Designing a minibinder against a Paenibacillus zinc finger protein

A tyrosine near the start of a helix, with glycine-rich loops close by, marks this site on a zinc finger domain-containing protein from Paenibacillus. All structures and binding outcomes here are computed, and none has been measured.

Target sequence: KKRGEEPLAPSFTPERFKEIVSGKSTKIKPLLLNQEYVVGIGNIYVDEALHRARIHPETGAKALTSSQLDLLHHAIVATLTEAVNAGGSSVKSYVNGQGESGSYQHQLLIYGRKDQPCASCGTLIEKTVVGGRGTHYCPSCQPQAGISK

Starting sequence of the 75-residue helical binder: GEERERFIREAIREIAELEEEMRRKRDERLQRRFSYLLLQAIIVLTALRENTADEEEDMEELRYIIRRMARVVRQ

Predicted structure:
């Protein structure tokens, strides 16, 4: 089975990311969860990266502009880098809510926050299902692209 | 319910044991691979604690991640 790019590898450049996304007919969130394209982002950090990049999870990959792809690439790398750096302690600290691992839960801006105010704009966060996976997004920060009528 | 909570406790114990074994490794590449798998495990643990509709799928995914972590430790 073909394995995709590793998002924290030097080879995962903005240009490479654009090549991966180019021509794909799928929605962006399922694309990012497909291990044949990008490996190991995971459901939580796809939602976090899409929020940071201000992209709706159901946006068609073909509809994303070069500028949006630059922002999304940066958001993916930054989100995962920050998570790895913050969560480098242990699962024990995660469970107990102590130490650095326990505090990484407070760094999540969108995931698990349905009906809570978006940290960026205050709009209540919504949850839906995209590609069979629970998906959190801010409808104000991540507007669905209606321009393509 | 009680089965999900017991599964979570047992998974956390097993991951903690693997973490302790990884602390003795000196190979930075293996430690980075383990840390990335740990991140994925925490993602799935969070989903399980939220009691989503896909509980059995999440349990199976976490078992898979733990097996991958054990492989790294054995290298």
């Amino acid at each position: 089975k073909k394995r995709g790019e590793e998002p924290l590898a030097p080879s995962f450049t903005p240009e490479r990311f654009k090549e991966i996304v180019s021509g794909k007919s799928t929605k962006i969130k399922p694309l990012l969860l497909n291990q044949e394209y990008v490996v190991g982002i995971g459901n939580i950090y796809v939602d976090e990266a899409l929020h940071r990049a201000r992209i709706h999870p159901e946006t068609g990959a073909k509809a994303l502009t070069s500028s949006q792809l630059d922002l999304l690439h940066h958001a993916i790398v930054a989100t995962l880098t920050e998570a790895v750096n913050a969560g480098g302690s242990s699962v024990k600290s995660y469970v107990n809510g102590q130490g650095e691992s326990g505090s990484y839960q407070h760094q999540l801006l969108i995931y698990g926050r349905k009906d809570q105010p978006c940290a960026s704009c205050g709009t209540l966060i919504e949850k839906t299902v995209v590609g069979g996976r629970g998906t959190h997004y801010c409808p104000s920060c991540q507007p669905q692209a209606g321009i393509s009528k | 319910g009680e089965e999900r909570e017991r599964f979570i406790r047992e998974a956390i114990r097993e991951i903690a044991e693997l973490e302790e074994e990884m602390r003795r490794k000196r190979d930075e590449r293996l430690q980075r691979r383990f840390s990335y798998l740990l991140l994925q495990a925490i993602i799935v643990l969070t989903a399980l604690r939220e009691n989503t509709a896909d509980e059995e799928e999440d349990m199976e995914e976490l078992r898979y991640i733990i097996r991958r972590m054990a492989r790294v430790v054995r290298q």

Each trial mutates the current lead, the best binder so far.

1. The starting design has no reliably modelled placement on the target, so its contacts are unknown. What comes of methionine in place of Leu38 and isoleucine in place of Glu50, both in its second helix? Predicted affinity holds level, and neither mutation is kept. The placement remains uncertain.

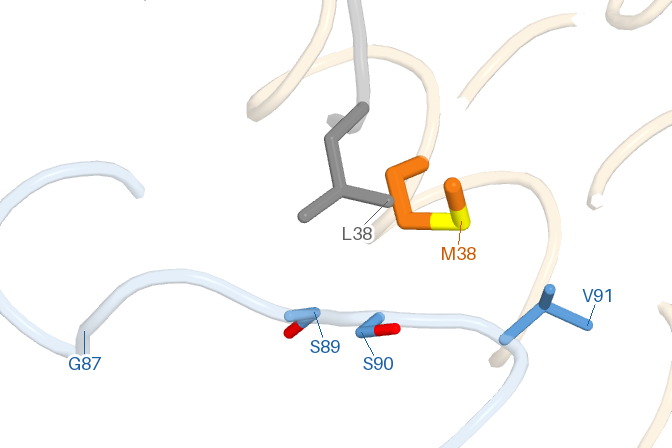
Methionine in place of Leu38 near target Ser90 and Val91, with the old side chain gray, the new one orange and target residues blue. Dashes in these pictures mark polar contacts in a single prediction; some don't hold up in repeat predictions, and the text doesn't count them.

2. How does tryptophan in place of Ile43, on the same helix, fare? It is predicted to be tolerated, without gain, and is set aside. The ring rests against target Ile44, Tyr104, Gln105 and Leu108, but covering this patch is apparently not enough.

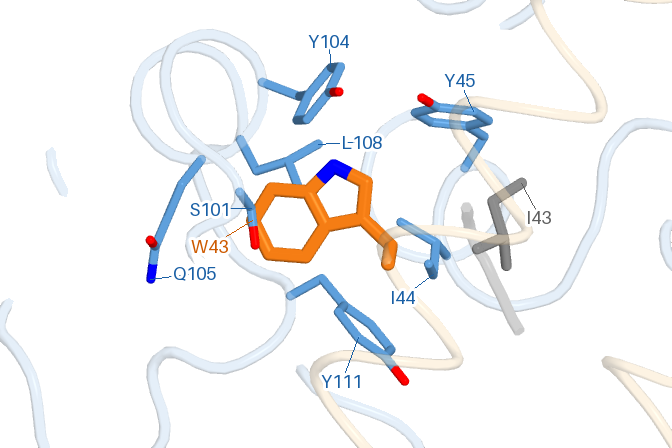
Tryptophan in place of Ile43, with target Ile44, Tyr104, Gln105 and Leu108.

3. What about asparagine in place of Thr46, one turn farther along? Predicted affinity hardly moves, so threonine stays. The new amide hydrogen-bonds to target Tyr94 and Gln105, perhaps merely replacing bonds to water.

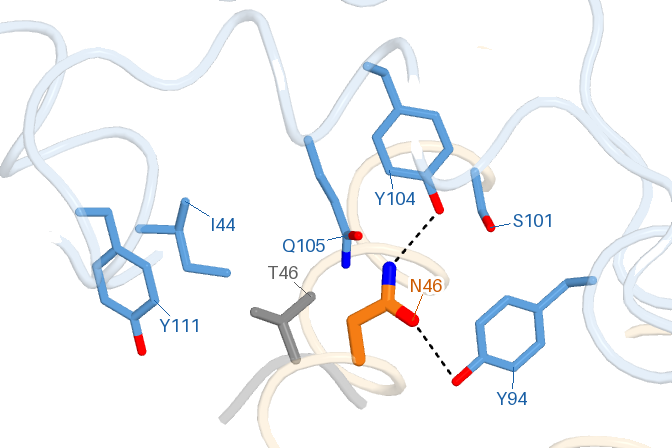
Asparagine in place of Thr46, with target Tyr94 and Gln105.

4. Does phenylalanine in place of Leu39, also in the second helix, matter? It is expected to leave affinity much the same and is not kept. The binder still lacks a dependable placement, leaving no contacts to interpret.

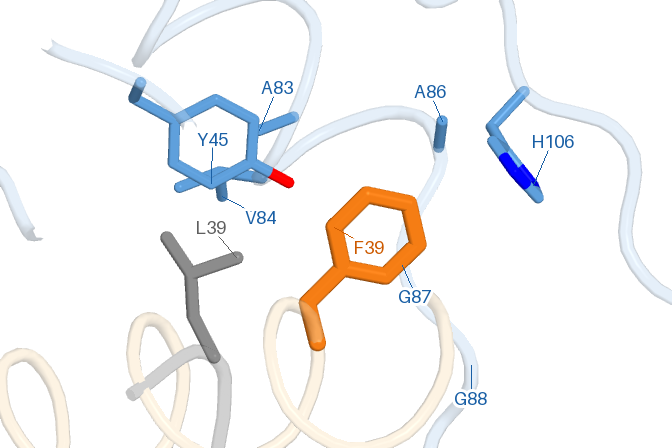
Phenylalanine in place of Leu39, with target Tyr45 and Ala83.

5. What follows from lysine in place of Ser35, one turn earlier? Predicted affinity increases, and this variant becomes the current lead. The binder now has a defined placement, although the lysine only grazes target Val84, Gly88 and Ser89. Such light contact does not readily explain the gain.

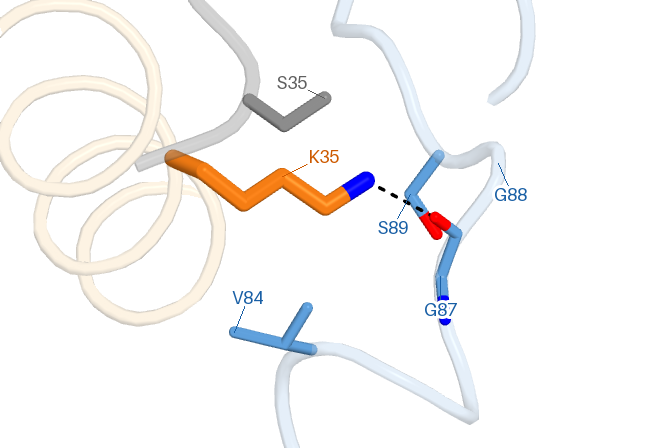
Lysine in place of Ser35, with target Val84, Gly88 and Ser89.

6. Binder Asp54, in a loop, forms a salt bridge with target Lys127, while third-helix Arg68 lies against target Gln35. What happens with tyrosine in place of Asp54 and serine in place of Arg68? The pair is predicted to weaken binding and is dropped. The placement becomes uncertain again, possibly through loss of the salt bridge, though either mutation could be responsible.

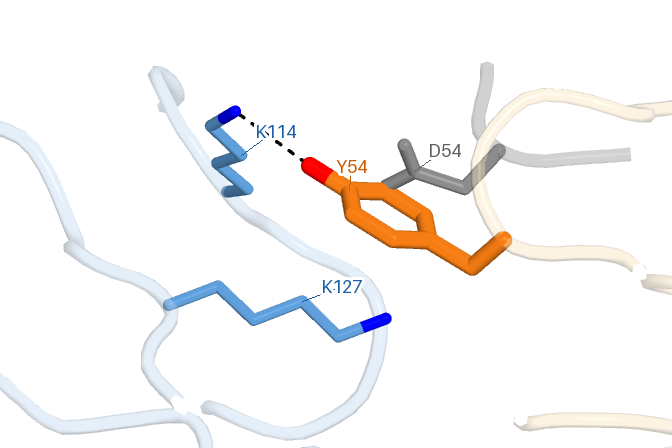
Tyrosine in place of Asp54, with target Lys114 and Lys127.

7. Binder Gln40 hydrogen-bonds to the backbone of target Ile41, Asn43 and Ile44 and touches target Gly42, Ile44 and Tyr45. Binder Ile43 meets target Ile44, Gln105 and Leu108. How do tryptophan in place of Gln40 and leucine in place of Ile43 fare? Predicted affinity falls, and both are discarded. Tryptophan contacts target Gln35, Gly40 and Gly42 without those hydrogen bonds, and leucine contacts target Ile44 and Tyr45. Binder Arg29 and Arg33 also lose contacts. The missing bonds may matter, but neither mutation is tested alone.

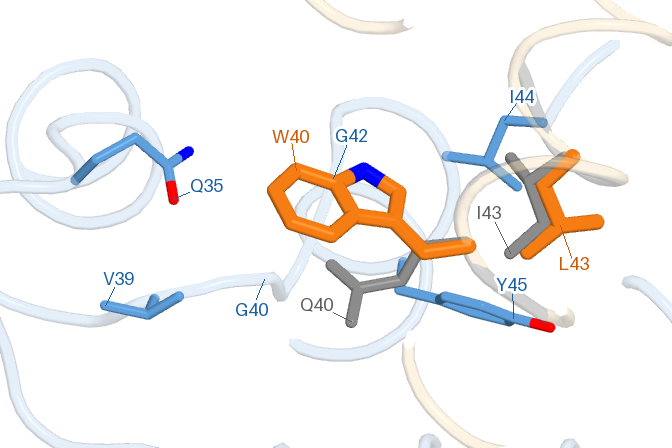
Tryptophan in place of Gln40 and leucine in place of Ile43 near target Gly42, Ile44 and Tyr45, with the old binder overlaid on the new pose.

8. Binder Tyr36, in the second helix, sits against target Leu8, Gly40, Leu80 and Val84. What does leucine in place of Tyr36 do? It is predicted to strengthen binding and is carried forward. Leucine nestles against target Tyr45, Leu80 and Val84, its backbone hydrogen-bonds to that tyrosine, and binder Ile43 reaches target Tyr111. A smaller nonpolar side chain probably lets the helix seat better.

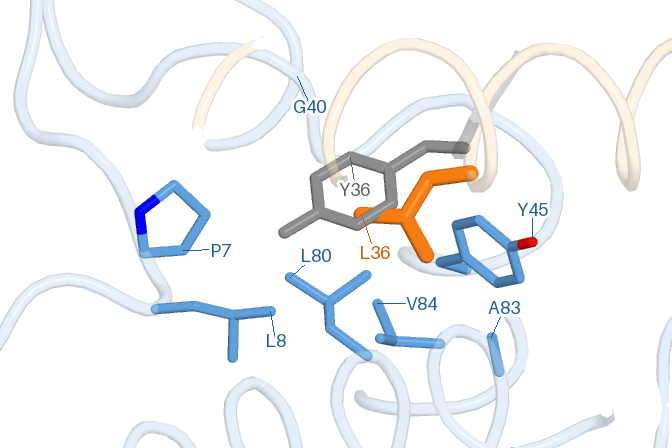
Leucine in place of Tyr36, with target Tyr45, Leu80 and Val84.

9. Binder Glu57, in the third helix, forms a salt bridge with target Lys127 and hydrogen-bonds to the backbone of target Gly134. Does glutamine in place of Glu57 change anything? Predicted affinity is about the same, so glutamate remains. Glutamine hydrogen-bonds to target Lys127 and binder Glu61 gains contact with target Asn43, which may offset the lost interactions.

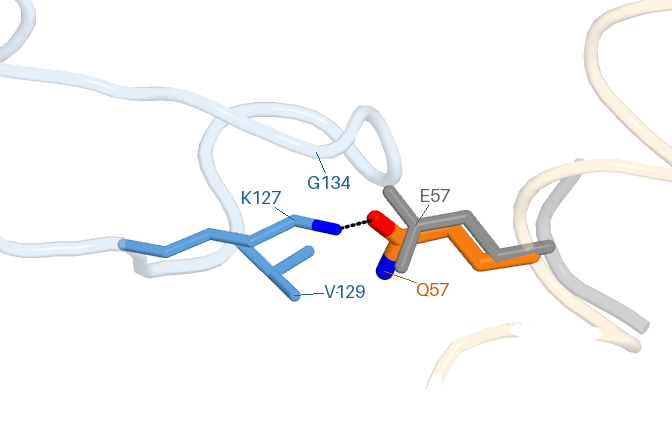
Glutamine in place of Glu57, with target Lys127 and Gly134.

10. Binder Arg49, late in the second helix, leans on target Tyr94. What is the effect of methionine in place of Arg49? The mutation is predicted to be tolerated but is not adopted. Methionine only brushes the tyrosine, and binder Leu45 and Thr46 lose contacts. A new contact between binder Ala16 and target Lys92 may compensate.

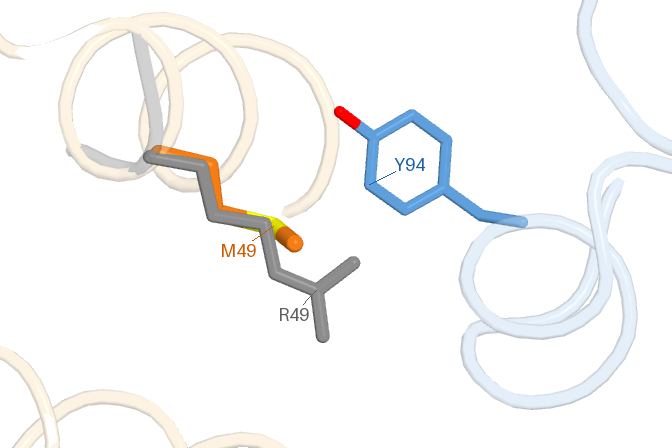
Methionine in place of Arg49, with target Tyr94.

11. Binder Gln40 now touches target Gly42, Ile44 and Tyr45 without its earlier hydrogen bonds, and third-helix Arg71 has no lasting target contact. What comes of glutamate in place of both Gln40 and Arg71? Predicted affinity rises, and both mutations join the current lead. Glu40 keeps those contacts and hydrogen-bonds to the backbone of target Asn43 and Ile44. These begin a helix, where free backbone NH groups should suit a negative charge. Binder Glu71 finds no steady partner but could act through overall charge, so the credit cannot be divided.

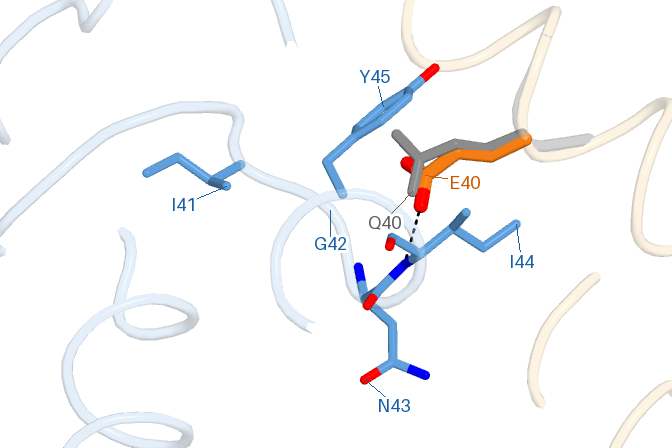
Glutamate in place of Gln40, with target Gly42, Asn43, Ile44 and Tyr45.

12. In the binder's second helix, Arg33 touches target Val39, and Leu39 touches target Ala83. How do glutamate in place of Arg33 and isoleucine in place of Leu39 perform? Predicted affinity stays level, and neither is retained. Glutamate forms a salt bridge with target Arg3, and isoleucine adds target Gly87 and Tyr104. Contacts lost by binder Arg32, Leu36 and Ile43 may cancel these gains.

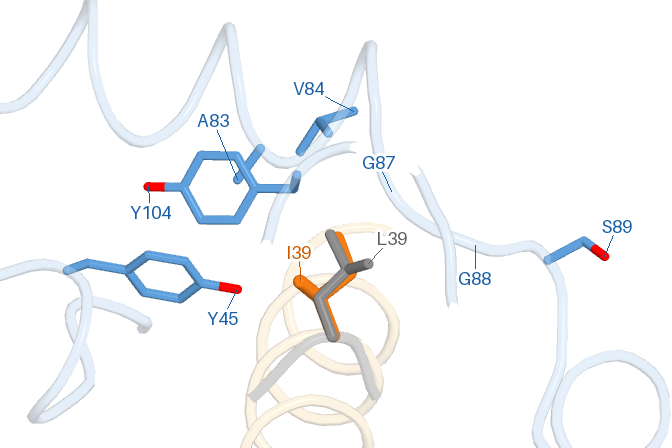
Isoleucine in place of Leu39, with target Ala83, Gly87 and Tyr104.

13. From those same starting contacts, what if leucine in place of Arg33 accompanies isoleucine in place of Leu39? The pair is expected to leave affinity unchanged, and the current lead stands. Leucine still touches target Val39, and isoleucine adds target Tyr104, while binder Leu36 loses target Ala83. This looks like an even trade.

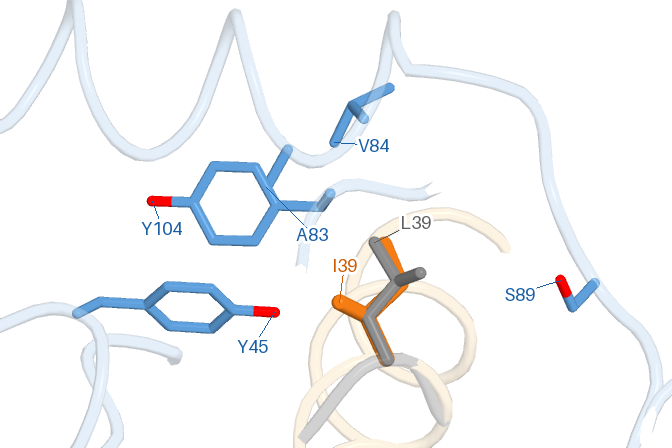
Isoleucine in place of Leu39, with target Ala83 and Tyr104.

14. Binder Arg49 still rests on target Tyr94. What does methionine in place of Arg49 do in the updated binder? Predicted affinity again barely shifts, and arginine stays. Methionine makes no persistent contact, and binder Leu45 loses its backbone hydrogen bond to the tyrosine, suggesting that these interactions contribute little.

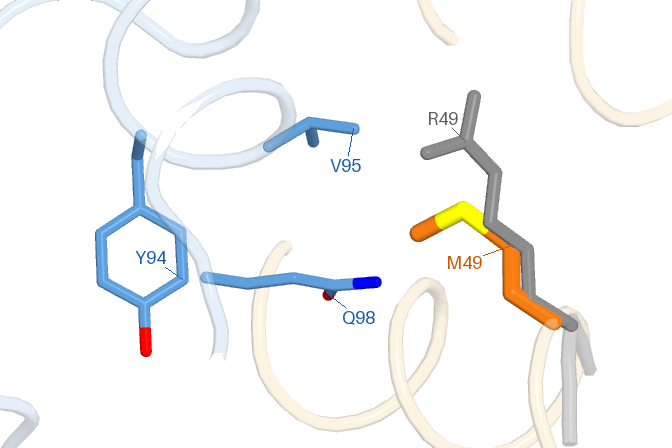
Methionine in place of Arg49, with target Tyr94, Val95 and Gln98.

15. Binder Leu38 skims target Ser89, Ser90 and Val91, while binder Glu40 bonds to the backbone of target Asn43 and Ile44. What results from tyrosine in place of Leu38 and methionine in place of Glu40? Predicted affinity decreases sharply, and both are rejected. Tyrosine lies against target Ser90 and Val91, hydrogen-bonding to the latter's backbone. Methionine still touches target Gly42, Ile44 and Tyr45 but lacks glutamate's hydrogen bonds. That loss is a likely cause, though the tyrosine may contribute.

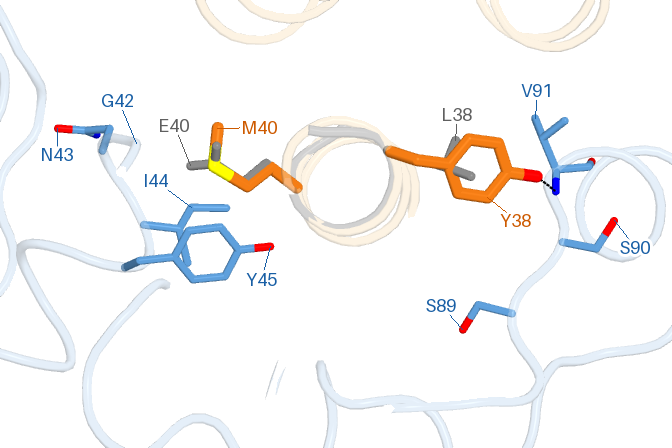
Methionine in place of Glu40 and tyrosine in place of Leu38, with target Asn43, Ile44, Ser90 and Val91.

16. With binder Glu40 bonded to that same backbone and binder Arg49 against target Tyr94, what about lysine in place of Glu40 and threonine in place of Arg49? The pair is predicted to be severely damaging and is discarded. The binder can no longer be reliably placed. A positive charge probably suits the start of the target helix poorly, although threonine's share is unknown.

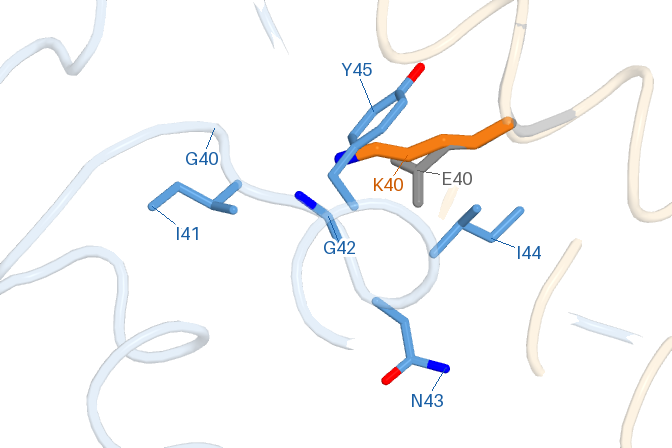
Lysine in place of Glu40 near target Asn43 and Ile44, with the variant overlaid on the earlier design's pose.

The best design comes from trial 11, with predicted affinity far above that of the start. It carries lysine in place of Ser35, leucine in place of Tyr36, and glutamate in place of both Gln40 and Arg71.

Final sequence: GEERERFIREAIREIAELEEEMRRKRDERLQRRFKLLLLEAIIVLTALRENTADEEEDMEELRYIIRRMAEVVRQ

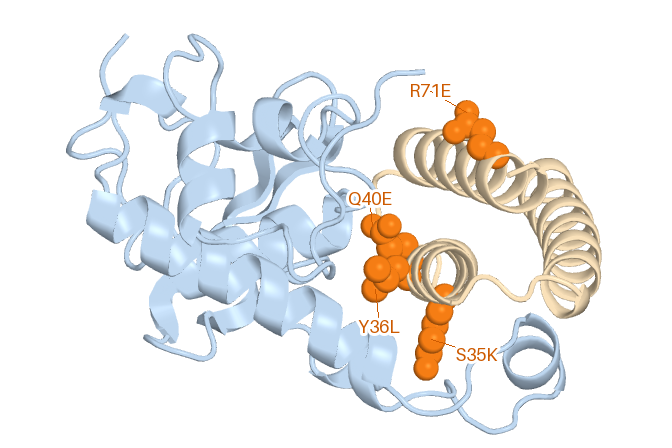
The final complex, with the target pale blue, the binder pale orange and side chains that differ from the start as orange spheres.

The predictions favor an interface built around the binder's second helix. Position 35 suits lysine, which in the final model hydrogen-bonds to the backbone of target Val84 and Ala86. Position 36 suits a nonpolar side chain of leucine's size against target Tyr45, Leu80, Ala83 and Val84. Position 40 suits glutamate, bonded to the backbone of target Asn43 and Ile44.

Around this core, binder Ile43 covers target Ile44, Gln105, Leu108 and Tyr111, and binder Ile42, Leu45, Thr46 and Arg49 surround target Tyr94. Binder Asp54 and Glu57 pair with target Lys127, and binder Glu61 with target Arg133.

The predictions argue against tryptophan, methionine or lysine at binder position 40, although each was tried only alongside another mutation, and against replacing Asp54 and Arg68 together with tyrosine and serine. Binder positions 33, 39, 49 and 57 accept some variation, but added contacts alone do not reliably raise predicted affinity.